Designing a minibinder against Armadillo repeat-containing protein 7

The target is Armadillo repeat-containing protein 7 from Mesangiospermae, possibly a single domain of it.

Target sequence: MFTNAQRQVERTGRSGTPRDKYLQVGPIPPFLLLLPRDWCQRVLLLESILQICFLSINPFRLIERGQDLVTQFQNATDEESKEKIVANLANFAYDPFNYAFMRQLNVLELFLDCITEPNERLIEFGIGGICNSCVDPANALVIVQCGGIPLVIQCLSSPVRNTVTYALGALYYLCNPATKKEILKPDVVRIIREYASGAVNTSFSNMANAFLEKHVDS

Starting binder: MREFKEQEDIPKEDFYYIAVVGMLNTVKFIYKVMENPKKKIFIDDVIEDLEKMKRVARKVFEPGDPTLEFLLKLMNFLIKLLREIKKELDQ

Structure prediction before any mutation:
């Protein structure tokens, strides 16, 4: 029973790094108390277990691994190796701790290069990496400054389902008051509305409607 | 909207890290659905993300590996919970 605040991990004197978000057990969110109590208990227990697992992971190894992957990509001569490396780099964007070193290692630029390639798997993994990374405003800014908006928009026309989904997800986070004129051109809005109708695919419909609700029809 | 990119040539330590973070992200998604039930439309996408992780886990770890069994139990727990939440919210 979780009637009290969860076990608290206090991190006094440390800077506010992205990893601190996963290490803190805060008060139970108010709306969680409105659901069946066994759901609340299960979610909080699982989160506590996962936070303990997360504390066992060495963050400095992650930086080394990211550097190794970038070097391997630069030295790779075959497409299959490049695909595997880009997929791995895209998955490192799961952890906000990695956002800063991804900028330092030019990983965002590497993803943008991938989506310009004829290799559809590189495009898919590259746009997936962009989608995973642009949740962070600093990464989104780098992507915009590198000319990423037109490249991401081109991915909306892909025949590959995941590429379209990731492009919609990326545009959701890239669109803000500074960028909306570049993104919300009539042709782009028309494509997104077509996806939202569900005529092409139900999965695109969910992402497209979320985009329209936040940025167009609000 | 961070999604797992499925591929099989990943070291065990890298995979363990990504899986733990991915499941923490799933917990955060559950909180977001509870805050805004309209986000239930993404539950199936999150389940598929966990299913991708399970497929890769079985290739990264040998059958019977205690770490594999632990990770599969946690991911299955999350998948079951997501399905129950979706069912409740669809009624």
């Amino acid at each position: 029973m979780f009637t009290n605040a969860q076990r608290q991990v206090e991190r006094t004197g440390r800077s506010g790094t992205p990893r601190d978000k996963y290490l803190q057990v805060g008060p139970i969110p108010p709306f969680l108390l409105l659901l069946p109590r066994d759901w609340c208990q299960r979610v909080l227990l699982l989160e506590s277990i996962l936070q303990i697992c997360f504390l066992s992971i060495n963050p400095f190894r992650l930086i080394e691994r990211g550097q190794d992957l970038v070097t391997q990509f630069q030295n790779a001569t075959d497409e299959e190796s490049k695909e595997k490396i880009v997929a791995n780099l895209a998955n490192f964007a799961y952890d906000p701790f990695n956002y800063a070193f991804m900028r330092q290692l030019n990983v965002l630029e590497l993803f943008l290069d991938c989506i310009t390639e004829p290799n559809e798997r590189l495009i898919e993994f590259g746009i997936g990496g962009i989608c995973n990374s642009c949740v962070d405003p600093a990464n989104a800014l780098v992507i915009v400054q590198c000319g990423g908006i037109p490249l991401v928009i081109q991915c909306l026309s892909s025949p590959v389902r995941n590429t379209v989904t990731y492009a919609l997800g990326a545009l959701y986070y890239l669109c803000n008051p500074a960028t909306k004129k570049e993104i919300l051109k009539p042709d782009v809005v028309r494509i997104i509305r077509e996806y939202a109708s569900g005529a092409v695919n139900t999965s695109f419909s969910n992402m497209a409607n979320a985009f329209l609700e936040k940025h167009v029809d609000s | 909207m961070r999604e797992f990119k499925e591929q099989e040539d990943i070291p065990k330590e890298d995979f363990y890290y990504i899986a733990v973070v991915g499941m923490l992200n799933t917990v955060k998604f559950i909180y977001k659905v509870m805050e805004n039930p309209k986000k239930k439309i993404f539950i199936d996408d999150v389940i598929e993300d966990l299913e991708k992780m399970k497929r890769v886990a079985r290739k990264v770890f040998e059958p019977g590996d205690p770490t594999l069994e632990f990770l599969l139990k946690l991911m299955n727990f999350l998948i079951k919970l997501l399905r129950e939440i979706k069912k409740e919210l669809d009624q």

Every structure and binding outcome here comes from computation, not measurement.

1. F4H, P11K and M23D make predicted binding far weaker than that of the starting binder, which remains the baseline. Binder F4 lies against target N91 and Y94, M23 in helix 1 covers target L50, and P11 only grazes the target. The variant cannot be placed reliably, so the cause is uncertain, though a charge against a leucine is plausibly costly.

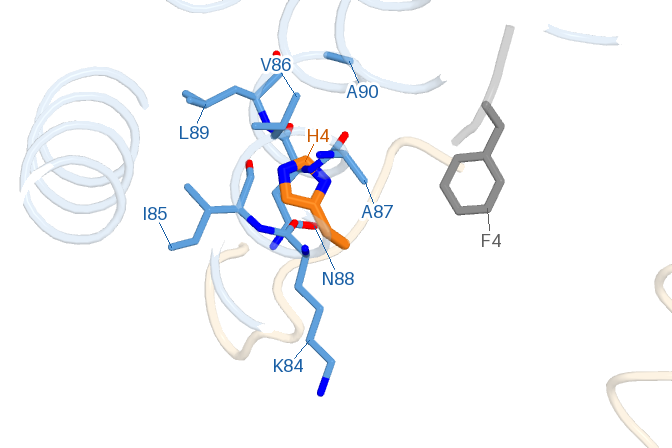
F4H overlaid on the baseline pose near target K84 to A90, with the old side chain gray, the new one orange and target residues blue. The close-ups each come from a single predicted structure, whose polar contacts are dashed; the description keeps to bonds found in a majority of the models.

2. D9S, F70L and L81E bring a large predicted loss. In the baseline, binder D9 forms a salt bridge with target K84, F70 meets target I49 and C53, and L81 meets target W39 and V43. No dependable bound structure emerges, but losing the bridge or charging a nonpolar contact could contribute.

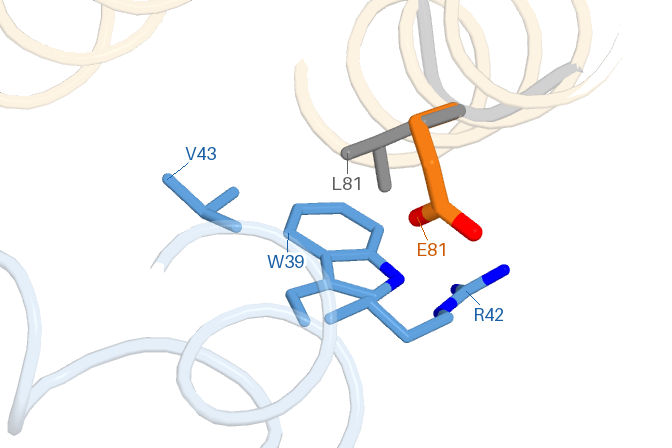
L81E overlaid on the baseline pose, beside target W39, R42 and V43.

3. Q7M and E88A are predicted to be harmless but are not kept. In the binder's N-terminal loop, M7 trades a hydrogen bond to target N88 for added contact with target E83, K84 and F125. Binder A88, in helix 3, lets go of target W39, so the effects may cancel.

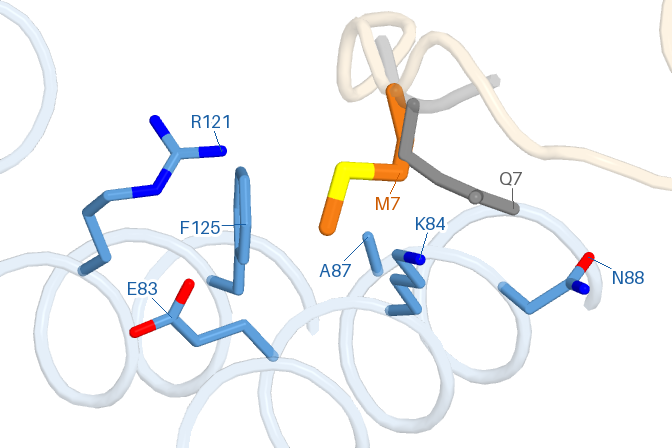
Q7M among target E83, K84, A87, N88 and F125.

4. M1F and K5V are predicted to improve binding, and both enter the baseline. Binder M1 hardly reaches the target, whereas F1 rests on target Y172, Y173 and M207 and hydrogen-bonds to Y173 through its backbone. V5 keeps the backbone bond to target N91 and contact with A87, F125 and G128, leaving Y166 and adding A90. Both side chains seem suited to these largely nonpolar patches, and neither can be credited alone.

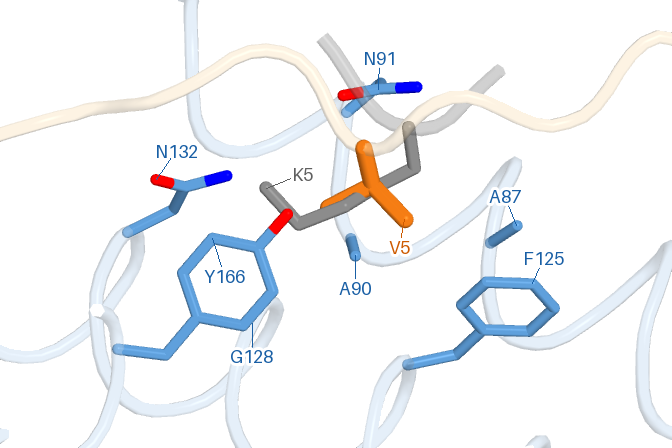
K5V with target A87, A90, N91, F125, G128 and Y166.

5. Y17W and I30L are computed to be unfavorable. Binder Y17, in helix 1, sits against target I57, L62 and F92 and hydrogen-bonds to D95 and N98. Tryptophan, lacking the hydroxyl, retains only I57 and L62. This is the likelier cause, since binder residue 30 makes little contact in either form.

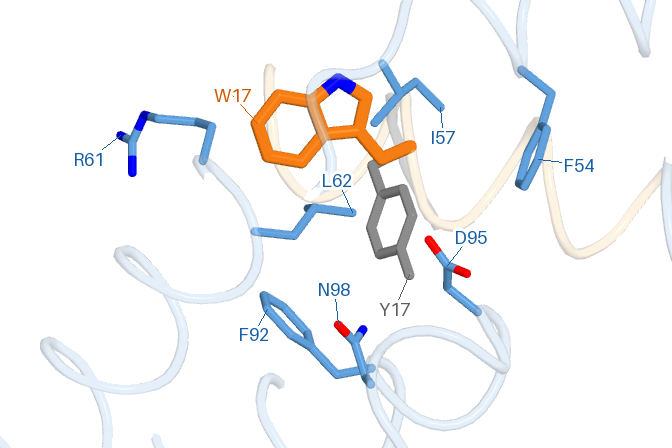
Y17W with target I57, L62, F92, D95 and N98.

6. With V5S and F77Y, predicted binding is weaker. Binder S5 holds the backbone bond to target N91 but loses A90 and G128, suggesting that serine is too small or polar here. In helix 3, Y77 keeps its contacts with target R42 and L46 and adds a hydrogen bond to R42, without rescuing the pair.

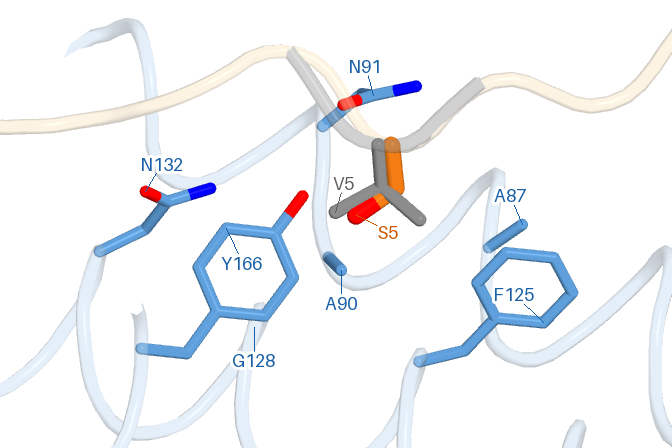
V5S with target A87, A90, N91, F125 and G128.

7. E3A and Y16F leave predicted binding about level, and the baseline stands. Binder A3 preserves the backbone bond to target N132 and contact with Y166, so the glutamate's charge appears dispensable. F16 settles against target C53 with no evident benefit.

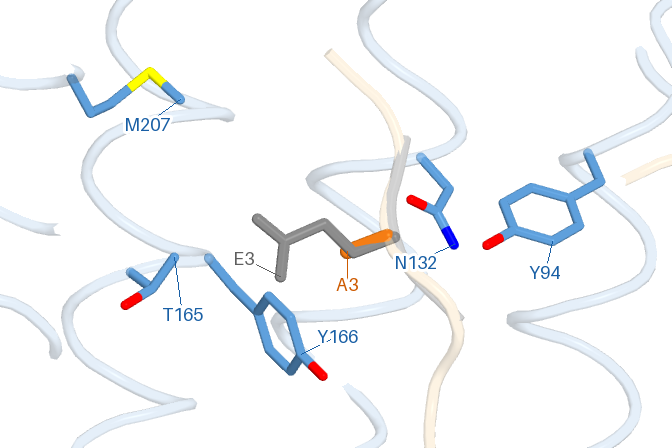
E3A near target Y94, N132 and Y166.

8. F4L and V5Q are predicted to impair binding severely. Binder L4 still touches target Y94 but loses its backbone bond to that residue and its contact with target N91. Q5 gains a hydrogen bond to target Y166 but leaves G128. Binder Q7 and I10 also shed contacts, so the whole loop may be less well seated.

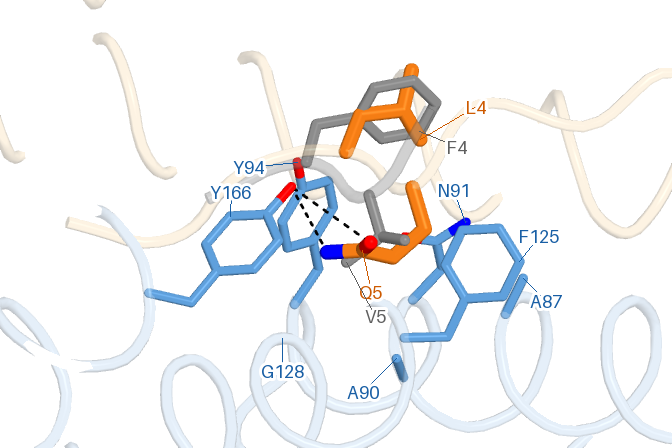
F4L and V5Q with target A87, N91, Y94, F125 and Y166.

9. K52E and E84D are computed to be strongly unfavorable. Binder K52, in helix 2, only brushes target N162 and Y166, and E52 finds no lasting partner. The shorter D84 keeps the salt bridge to target R42 but loses both packing and a hydrogen bond with W39. Distant bonds from binder E3 to target N132 and binder D14 to target N88 also disappear. The local contacts do not fully explain so large an effect.

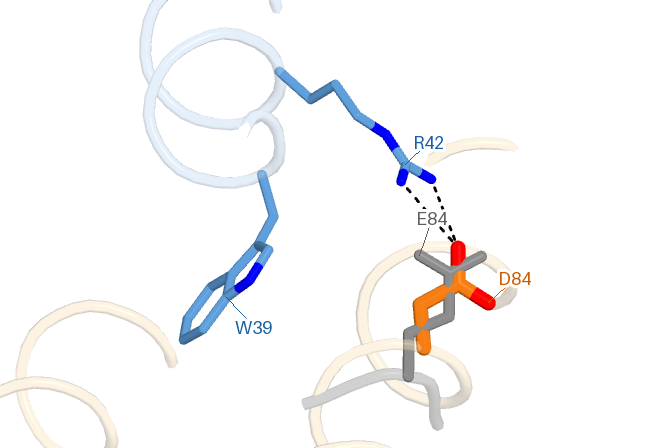
E84D beside target W39 and R42.

10. V21Y and M34L give a predicted loss. Both helix 1 residues keep their partners, with Y21 adding target P96 and L34 adding target L32. However, binder N25 loses its hydrogen bond to the backbone of target Y94, perhaps because the bulky tyrosine shifts the helix.

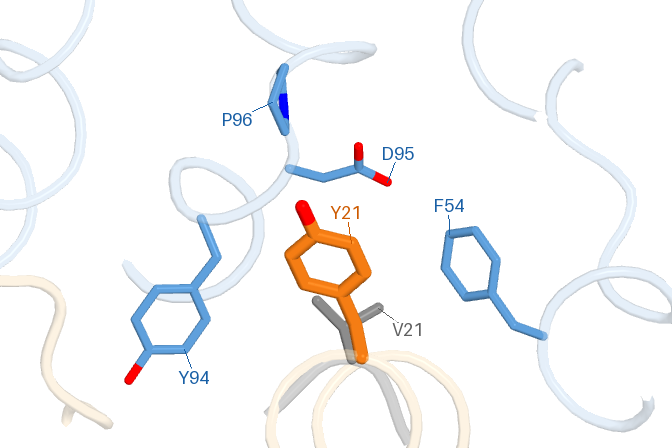
V21Y with target F54, Y94, D95 and P96.

11. E13S and F70L are computed to be neutral and are not adopted. Binder S13 gives up the salt bridge to target R61, while L70 leaves target I49 and scarcely reaches C53. Neither original contact seems essential, which points toward D9S or L81E in trial 2.

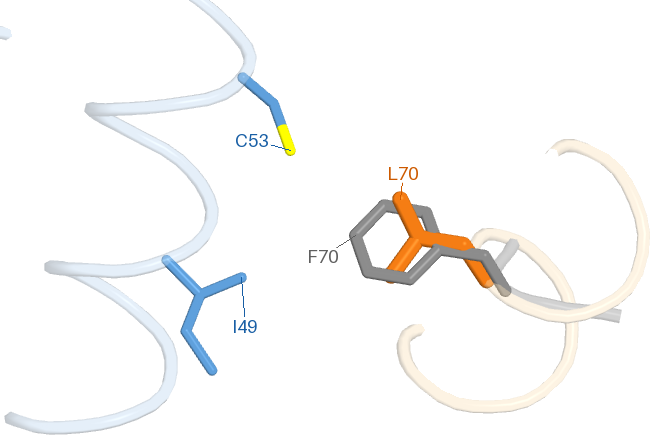
F70L beside target I49 and C53.

12. E3D, I41T and I85T make little difference to predicted binding, so the baseline stays. Binder D3 and T41 retain backbone bonds to target N132 and N206 respectively, and D3 adds a hydrogen bond to target Y166. T85 still meets target W39. The survival of these contacts probably explains the tolerance.

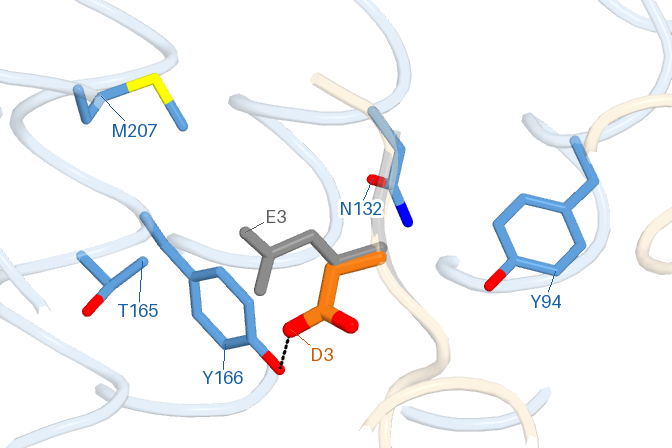
E3D near target Y94, N132 and Y166.

13. P11G and V20T are predicted to be very harmful. Binder G11 loses only glancing contacts with target R65 and N88, and T20 still lies on target C53 and F54, so contacts explain little. Glycine may loosen the loop leading into helix 1, or threonine's hydroxyl may be costly to bury on a nonpolar surface.

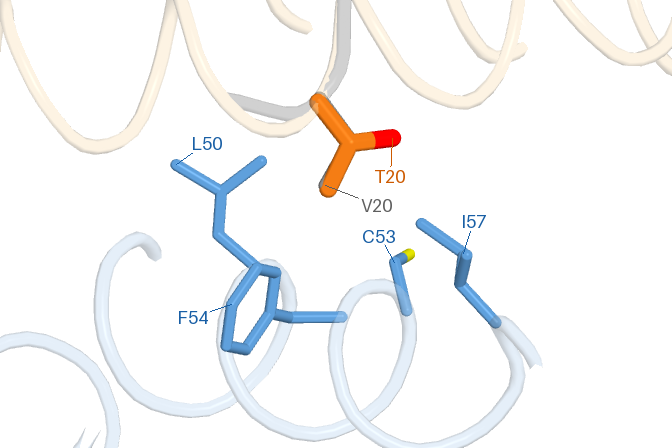
V20T with target L50, C53, F54 and I57.

14. D45H and L74F yield no clear predicted gain or loss and are set aside. Binder H45, in helix 2, picks up target M207, while F74 touches the same target L46 and I49 as the leucine. There seems to be room for a ring at these positions, but no net reward.

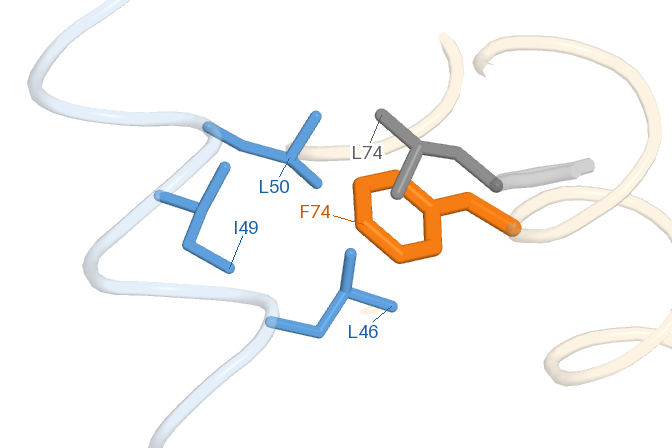
L74F with target L46, I49 and L50.

15. With F77E and I85R, predicted binding is stronger, and the pair joins the baseline. Binder E77 replaces plain packing against target R42 with a salt bridge and still touches L46. The long R85 stays on target W39 and extends to L35, while binder I30 and M34 gain contacts nearby. Charge pairing and longer reach could each contribute.

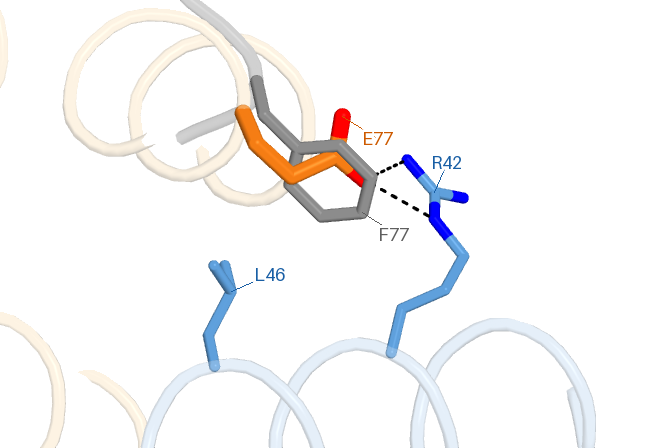
F77E beside target R42 and L46.

16. R2P, E3A and Q7M produce a predicted gain and are carried forward. Binder P2 stays on target Y94 but gives up the arginine's hydrogen bonds to Y94 and Y99. A3 keeps its backbone bonds to target Y94 and N132, and M7 adds target E83 and F125. Proline may stiffen the loop in its bound shape. E3A and Q7M appeared in neutral variants earlier, but with other partners and baselines, so the source of the gain is not isolated.

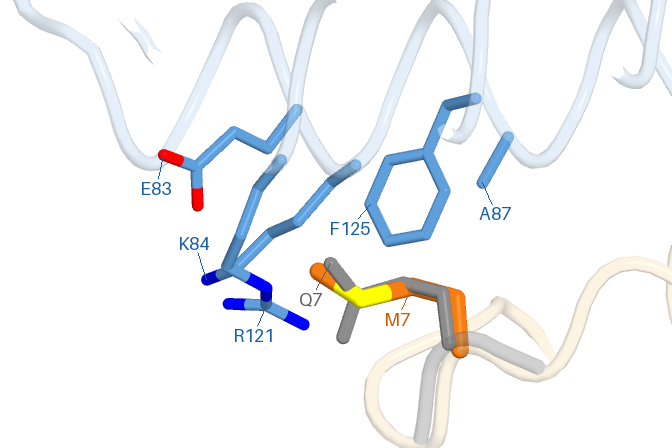
Q7M with target E83, K84, A87, R121 and F125.

17. D14S, G22F and F70L are predicted to impair binding. Binder D14 has a salt bridge to target R65, a hydrogen bond to N88 and contact with F92, whereas serine offers just a hydrogen bond to R65. F22 moves onto target Y94 as binder F4 loses its hold there, suggesting competition for that ring. L70 again pulls away from target I49, as was tolerated in trial 11.

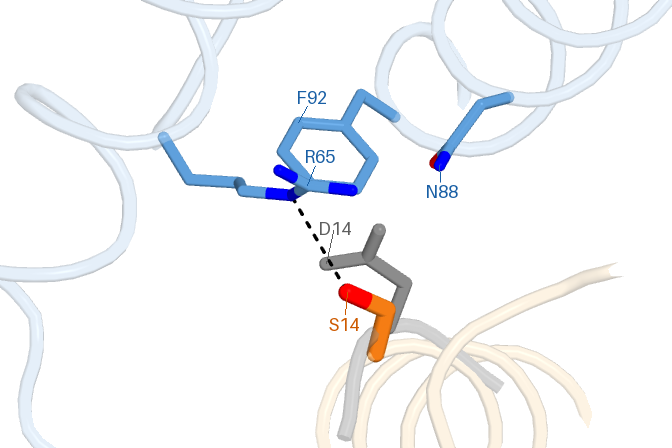
D14S with target R65, N88 and F92.

The best design comes from trial 16 and carries M1F, R2P, E3A, K5V, Q7M, F77E and I85R. Its interface is modelled with confidence, and its predicted binding is far stronger than the starting binder's.

Final binder: FPAFVEMEDIPKEDFYYIAVVGMLNTVKFIYKVMENPKKKIFIDDVIEDLEKMKRVARKVFEPGDPTLEFLLKLMNELIKLLRERKKELDQ

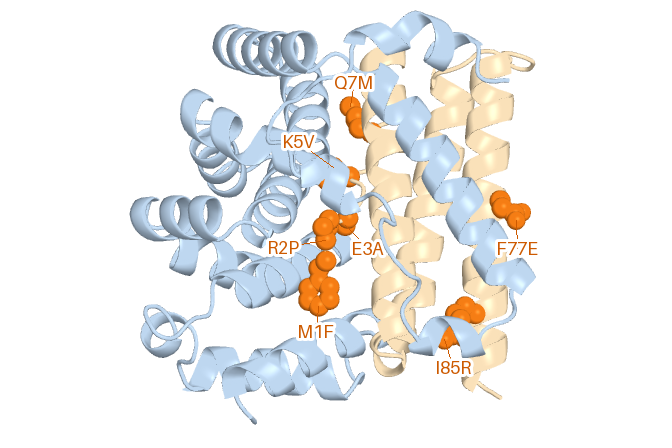
The whole final complex, with the target pale blue, the binder pale orange and side chains that differ from the start as orange spheres.

The predictions favor an N-terminal loop whose backbone bonds to target N91, Y94, N132 and Y173. Although every change was tested alongside others, the pattern suggests aromatic rings at binder positions 1 and 4 and a compact nonpolar residue at 5, with proline, alanine and methionine working together at 2, 3 and 7.

In helix 1, they favor an acid at 14 for target R65, tyrosine at 17 for target D95 and N98, small nonpolar residues at 20 and 21 against target F54, and a nonpolar residue at 23 over target L50. In helix 3, they favor glutamates at 77 and 84 around target R42, with leucine at 81 and arginine at 85 on target W39. Binder P11 and K52 are safest retained despite their sparse contacts.

The predictions argue against polar groups on the nonpolar patches, extra bulk at binder positions 21 and 22 near target Y94, and shorter side chains at 14 and 84. A new contact is a poor trade when it disturbs the backbone hydrogen bonds around target Y94.